# Substitutions in a nanobody against 5-carboxymethyl-2-hydroxymuconate isomerase

The target was 5-carboxymethyl-2-hydroxymuconate isomerase from Acinetobacter.

Target sequence: MPHVIVDYSANLKDFEPKPLLLKINTALVETGYCEALDIKSRAHMDDVFVIGLGAEQQAYVHVKVYLLSGRDQQQKQEIGENVLKVLLSYSTLQQQDFPVQSCVELIEMPKQDYFKHVIKPHF

Starting nanobody, numbered sequentially rather than by an antibody scheme: EVQLVESGGGVVQPGGSLRLSCAASGFTFSDYILYWYRQAAGIERELIASIRTSGRTRYVDSVKGRFTISRDNSENTMYLQMNSLRAEDTGLYYCAAFNAGGPNTPAYLYWGQGTLVTVSS

Structure prediction before any mutation:
């Protein structure tokens, strides 16, 4: 863990989510609180969406970062800040013709409720 | 008006040293996380070092032990000391400043114009 889920509105022009996922994973490693191979990230395009009352053209990128419990508030703050900076610095998001709401959410899970095992290949 | 102005770039031989400066104005410098980025020709900018408001530093592996980021909040200036320079360190070096804001306060990300570092044998 962490798990990263990126939901984004389908109206983002020329947007490629996979390079963004890599930059998010890199930013998580840069905090020093996450090991690279523990991070699993994915993106979903929302074909059907409404922002506000639907009257104005807008877009969103919503990043959910799932974390195990045990980090203090300062560590969580650094994680959220690093991920938000990635969104603000991502060129295709800067180049849209309308506002892009860039949102980062941290979601803690109790350690005792998380189960993981690596199934290794047979050689 | 917000300004970030890099200086101290130049031409240096492999194994040499340079010290870059980033002078800031137009914002409360002590509230910002500061970064050095590097851009080689034909490649996207890459983050190489950061220094948080607490003074905590981070480096990418390719510069660890050779580069040192620092900040002087009284002079509104960030520095990058670059030692043991290599040809692959050649590129345009940018400073950046970031404040994530809060629930009702916008985030800000500012960029400098860059200073060129050329390491040539």
């Amino acid at each position: 863990m962490p798990h990263v889920i990126v939901d984004y509105s389908a109206n983002l022009k020329d947007f490629e989510p996979k390079p963004l996922l890599l930059k998010i994973n890199t930013a998580l490693v840069e905090t020093g609180y996450c090991e690279a191979l523990d991070i699993k990230s994915r993106a979903h395009m929302d074909d059907v969406f409404v922002i506000g009352l639907g009257a104005e053209q807008q877009a969103y990128v919503h990043v959910k970062v799932y974390l195990l419990s045990g980090r203090d508030q300062q560590q969580k703050q650094e994680i959220g800040e690093n991920v938000l900076k990635v969104l603000l610095s991502y060129s295709t998001l800067q180049q849209q013709d309308f506002p892009v709401q860039s949102c980062v959410e941290l979601i803690e899970m109790p350690k005792q409720d998380y189960f993981k095992h690596v199934i290794k290949p047979h050689f | 008006e917000v300004q970030l102005v890099e200086s101290g770039g130049g031409v240096v031989q492999p194994g040499g040293s340079l010290r870059l400066s980033c002078a800031a104005s137009g914002f409360t410098f002590s509230d910002y996380i500061l970064y050095w980025y590097r851009q080689a020709a034909g490649i996207e900018r890459e983050l190489i070092a950061s220094i948080r408001t607490s003074g905590r530093t981070r480096y990418v592996d390719s510069v660890k032990g050779r580069f040192t980021i620092s900040r002087d909040n009284s002079e509104n200036t960030m520095y990058l000391q670059m030692n043991s320079l290599r040809a692959e360190d050649t590129g345009l070096y940018y400073c950046a400043a970031f404040n994530a804001g809060g629930p009702n306060t916008p985030a800000y990300l500012y960029w400098g114009q860059g200073t060129l570092v050329t390491v040539s044998s």

All structures and effects described here are a structural model's predictions, unverified by measurement.

## N99T

With N99T, the binder was predicted to bind about as tightly as the starting design. Neither asparagine nor threonine at this CDR3 position kept a steady contact with the target, so the starting sequence remained the working design.

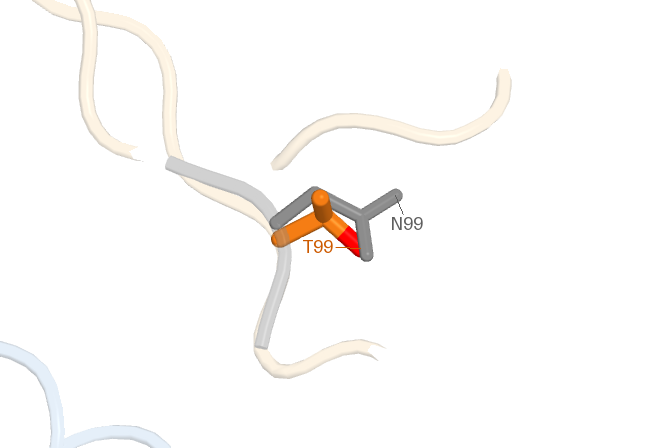
N99T, with the old side chain gray and the new one orange; target residues, blue in close-ups, are too distant to be drawn. Each close-up shows one of several predicted models, with close polar atoms joined by dashes; the text follows the consensus of the predictions, so the two can differ.

## F98I

F98I appeared to impair predicted binding severely. Phe98 in CDR3 had rested against the target's helical residues Glu81, Leu84, Lys85 and Leu88, whereas the variant could not be placed reliably. The smaller, branched isoleucine probably could not cover the surface that the ring spanned.

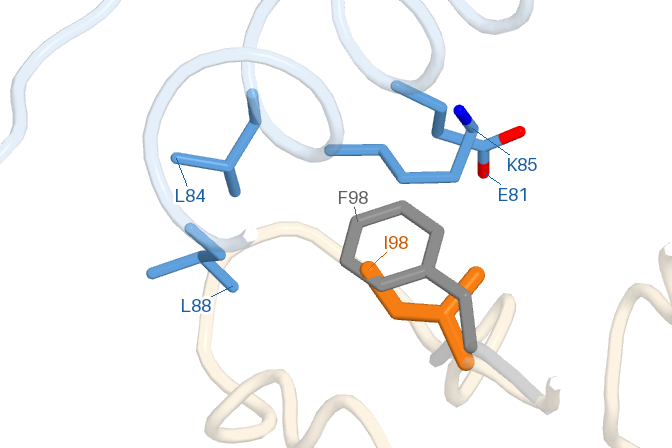
F98I laid onto the earlier design's pose, beside target Glu81, Leu84, Lys85 and Leu88.

## Y35I

The binder bearing Y35I fell far behind the working design in the model. Tyr35 in CDR1 had lain against target Lys85, and with isoleucine no dependable binding arrangement emerged. An aromatic face suits the long hydrocarbon stretch of a lysine, which isoleucine may have been too short to reach.

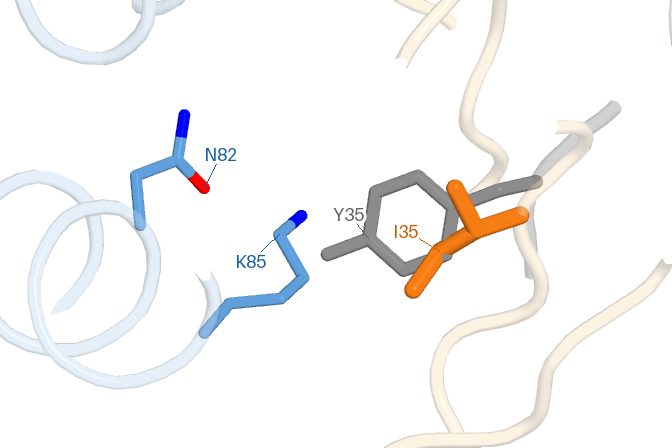
Y35I, with target Asn82 and Lys85.

## Y108L

Y108L yielded a binder predicted to be roughly equivalent to the working design, and was not kept. Neither tyrosine nor leucine at this CDR3 position engaged the target consistently, which probably explains why this ring was dispensable.

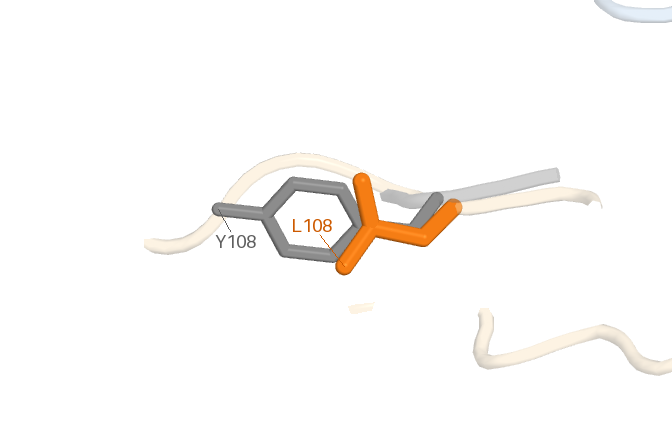
Y108L, with no target residue near enough to be drawn.

## L109T

Our model estimated that L109T greatly diminished binding. Leu109 in CDR3 had nestled against target Leu88 and Ser89, while the variant's placement was uncertain. Shorter and more polar, threonine likely gave up hydrophobic contact with this part of the helix.

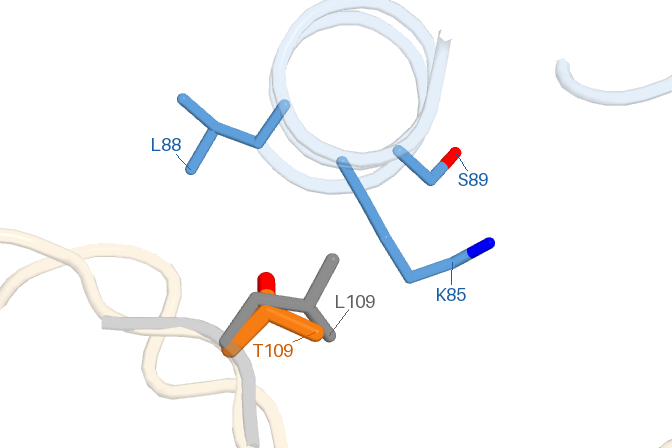
L109T laid onto the earlier design's pose, beside target Lys85, Leu88 and Ser89.

## A107H

With A107H, the binder was predicted to bind more tightly. Ala107 in CDR3 had only grazed target Leu84 and Leu88, but histidine packed against Glu81 and Leu84 and hydrogen-bonded to Glu81. Its ring offers both a flat surface and a hydrogen-bond donor, a plausible match for a leucine beside an acidic residue.

The backbones of binder Gly101 and Gly102 also gained hydrogen bonds to target Glu81, and binder Pro103 settled against target Gln77. In exchange, binder Arg52 lost its salt bridge to Glu81, and binder Phe98 its contact with Leu84. A107H was carried forward.

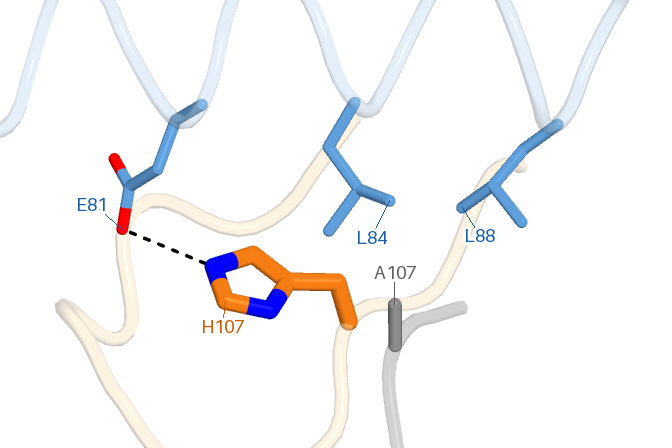
A107H, with target Glu81, Leu84 and Leu88.

## H107F

H107F appeared to weaken modelled binding sharply, leaving no convincing complex. Phenylalanine kept a ring but could not replace the hydrogen bond from binder His107 to target Glu81, suggesting that packing alone was insufficient here.

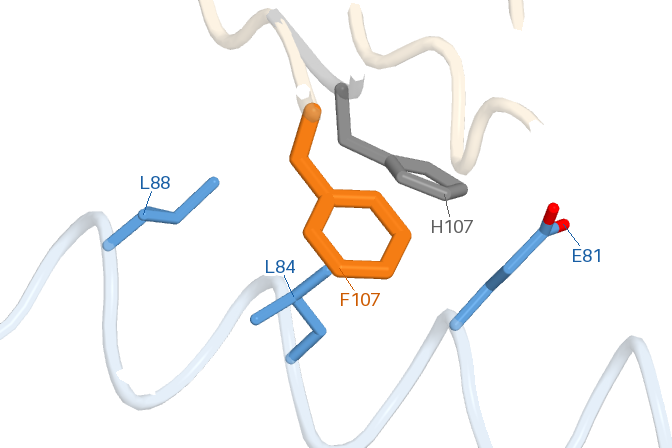
H107F laid onto the earlier design's pose, beside target Glu81, Leu84 and Leu88.

## G101K

The binder bearing G101K was predicted to underperform the working design by a wide margin. Gly101 in CDR3 had bonded to target Glu81 through its backbone, and the variant had no reliable fit. Although lysine can pair with glutamate, adding a side chain may have distorted the loop or crowded the interface.

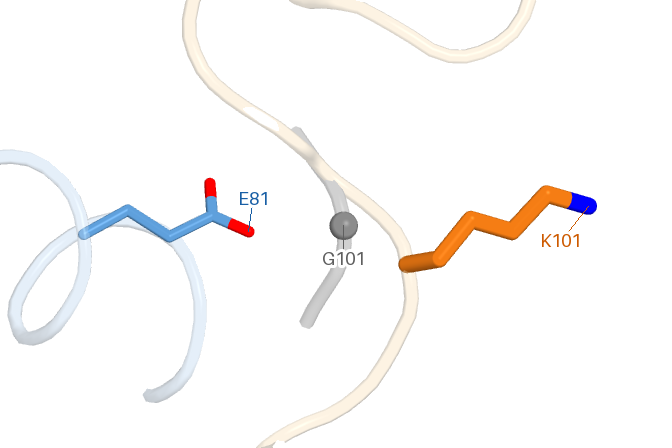
G101K, with target Glu81.

## G101H

G101H yielded a far looser binder in the model. Where binder Gly101 had offered a backbone bond to target Glu81, histidine left the whole placement uncertain. Two different side chains faring alike pointed to a need for glycine's small size or backbone freedom.

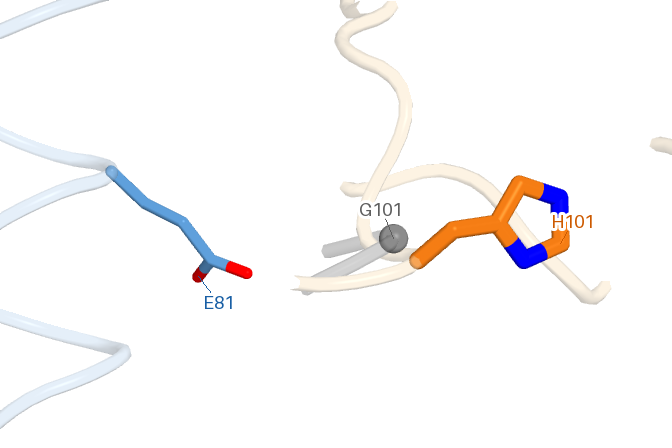
G101H, with target Glu81.

## I33N

Our model estimated that I33N strongly boosted binding. Ile33 in CDR1 had touched target Glu81 in the starting design but had no steady contact after A107H, and asparagine only brushed that glutamate.

Elsewhere, binder Arg52 gained a hydrogen bond to target Asn82, and binder Phe98 regained target Leu84. Binder Arg56 took over from Arg58 in bonding to the backbone of target Thr31, while binder Pro103 lost its packing against target Gln77. A polar residue may have suited these charged surroundings and let its neighbours settle, though its own contact did not explain so large a gain. I33N joined A107H in the working design.

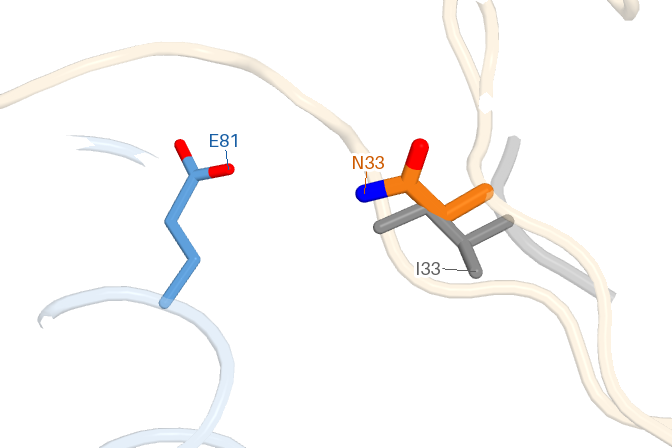
I33N, with target Glu81.

## P103T

With P103T, the binder was predicted to bind much less tightly. Pro103 in CDR3 had merely skimmed target Gln73 and Gln77, yet the variant could not be positioned with confidence. Such faint contacts did not account for the loss; proline's rigidity may have shaped the adjoining glycine stretch.

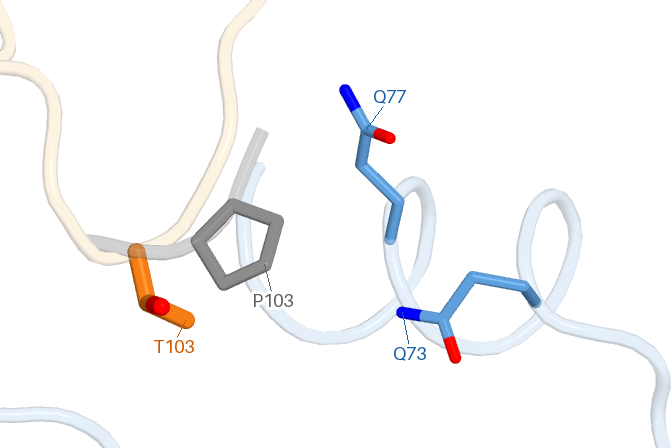
P103T, with target Gln73 and Gln77.

## L109Q

L109Q appeared to damage predicted binding badly. Binder Leu109 had by then lain against target Lys85, Leu88 and Ser89, and glutamine gave no trustworthy arrangement. Since glutamine has ample reach, polarity seemed a likelier liability than length alone.

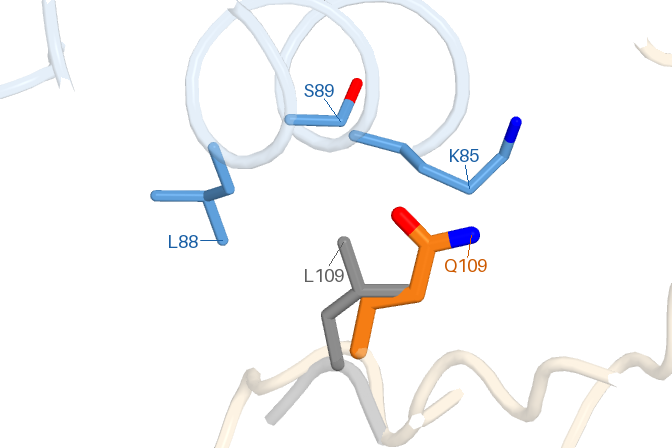
L109Q laid onto the earlier design's pose, beside target Lys85, Leu88 and Ser89.

## H107K

The binder bearing H107K did far worse than the working design in the model. Binder His107 had both bonded to target Glu81 and packed against Glu81 and Leu84, whereas lysine produced no well-defined complex. Together with H107F, this suggested that neither a positive charge nor a ring alone could replace histidine's compact, hydrogen-bonding ring.

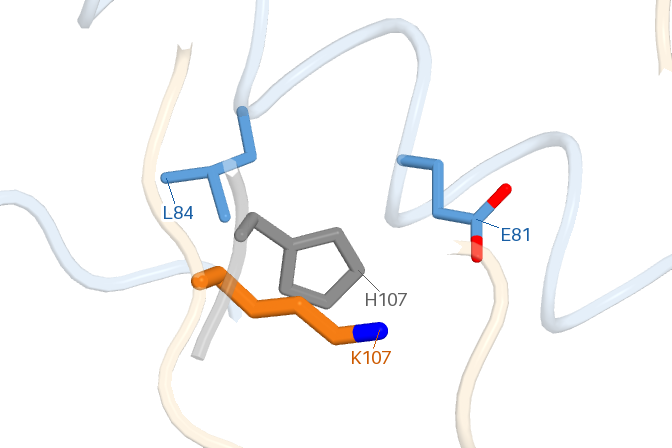
H107K, with target Glu81 and Leu84.

## R58Q

R58Q yielded a binder with about the same predicted affinity as the working design. Arg58 in CDR2 had hydrogen-bonded to the backbone of target Glu30, and glutamine instead leaned on Glu30 and Thr31. Binder Arg56 gained packing against target Tyr33, while binder Leu109 lost target Leu88. These changes may have cancelled out, and the substitution was not kept.

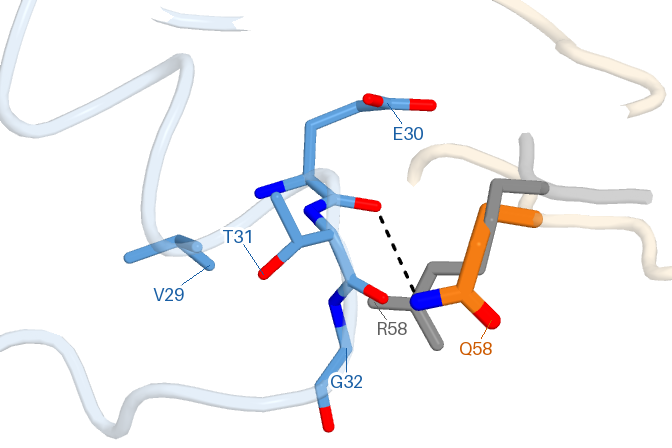
R58Q, with target Val29, Glu30, Thr31 and Gly32.

## N99T on the I33N/A107H design

Our model estimated that N99T now boosted binding. Both asparagine and threonine made only glancing contact with target Glu81, but binder Arg56 gained packing against target Tyr33. The effect was probably indirect, perhaps through branched threonine steadying CDR3. N99T was carried forward, showing that a substitution predicted to be neutral in one sequence can help in another.

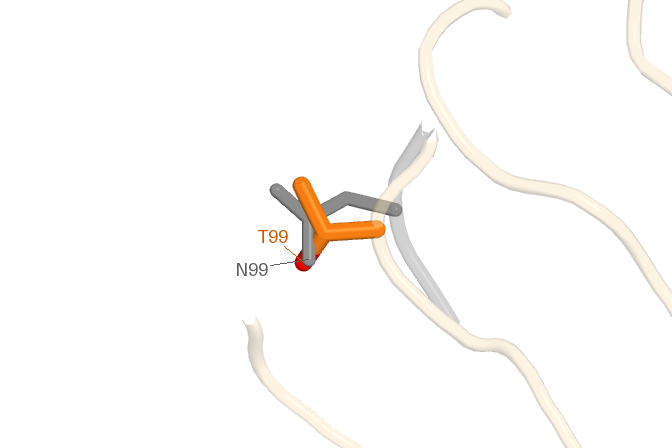
N99T, with no target residue close enough to be shown.

## A100P

With A100P, the binder was predicted to hold the target far less tightly. The backbone of Ala100 in CDR3 had hydrogen-bonded to target Gln77, and no credible fit was found for the variant. Proline lacks an amide hydrogen and restricts the backbone, either of which could have disrupted this segment.

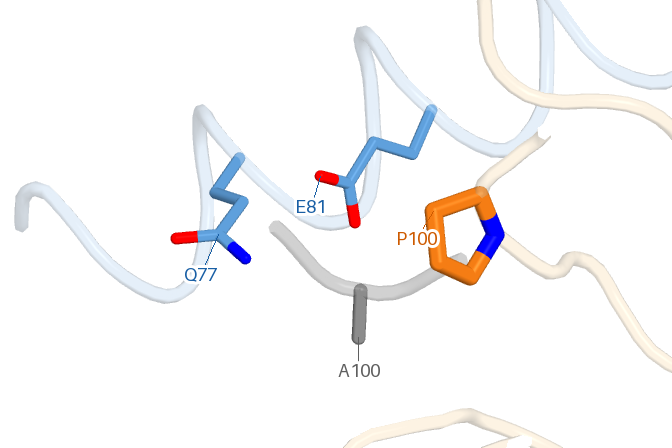
A100P laid onto the earlier design's pose, beside target Gln77 and Glu81.

## L109F

L109F appeared to impair computed binding greatly. Phenylalanine touched target Lys85 and Ser89, just as binder Leu109 had, and the losses arose in CDR2. There, Ser50 lost a hydrogen bond and Arg52 a salt bridge, both to target Glu30, and Arg56 no longer packed against target Tyr33. The bulkier ring may have shifted the whole nanobody, preserving local contacts at the expense of distant ones.

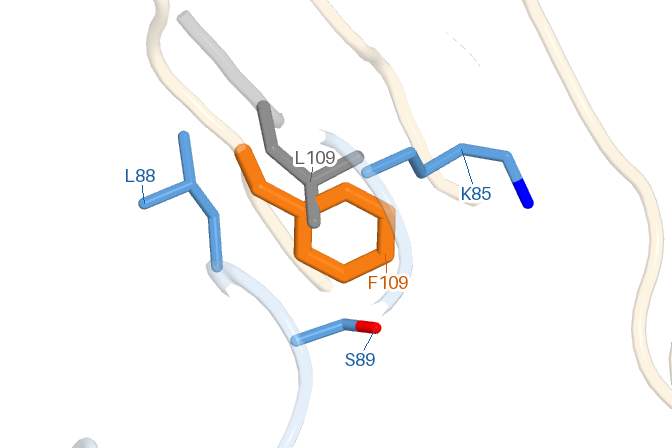
L109F, with target Lys85, Leu88 and Ser89.

## I33N/N99T/A107H

The best design carried I33N/N99T/A107H. It was predicted to bind far better than the starting nanobody, and its interface was modelled with confidence.

Final sequence: EVQLVESGGGVVQPGGSLRLSCAASGFTFSDYNLYWYRQAAGIERELIASIRTSGRTRYVDSVKGRFTISRDNSENTMYLQMNSLRAEDTGLYYCAAFTAGGPNTPHYLYWGQGTLVTVSS

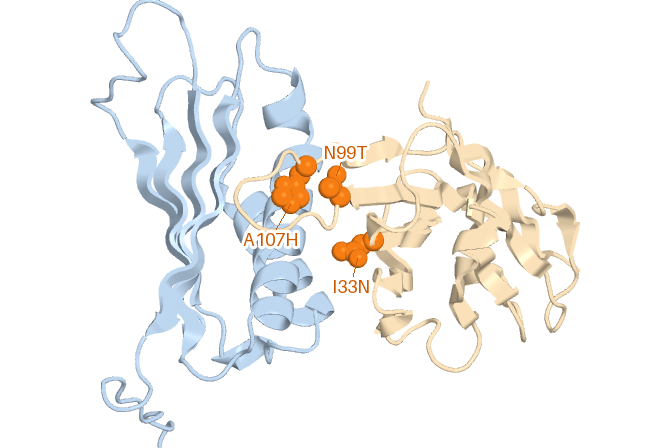
The whole final complex, with the target pale blue, the binder pale orange and the I33N/N99T/A107H side chains as orange spheres.

## What this target wants from a binder

The predictions favored a binder that covered the target helix from Gln77 to Ser89. On the binder, that meant aromatic rings at Tyr35 and Phe98, a medium-sized hydrophobic side chain at Leu109, and a hydrogen-bonding ring at His107. Target Glu81 was the polar hub, bonded by His107 and the backbones of Gly101 and Gly102, with the neighbouring Ala100 backbone holding target Gln77.

A second, largely polar patch joined binder Ser50, Arg52, Arg56 and Arg58 to target Glu30, Thr31, Tyr33, Glu78 and Asn82. Of these binder positions only 58 was varied, and it tolerated glutamine. Framework Tyr37, Glu44 and Leu47, also unvaried, met target Lys85, Lys23 and Glu30 respectively. At the interface's edge, the model preferred the small polar binder residues Asn33 and, once Asn33 and His107 were present, Thr99.

The predictions argued against trading the binder's rings at 35 or 98 for isoleucine, making 109 polar or bulkier, and replacing His107 with a plain ring or a flexible cation. They also disfavored large side chains at 101, adding proline at 100 and removing it at 103, probably because the shape of CDR3 positioned its backbone for bonding.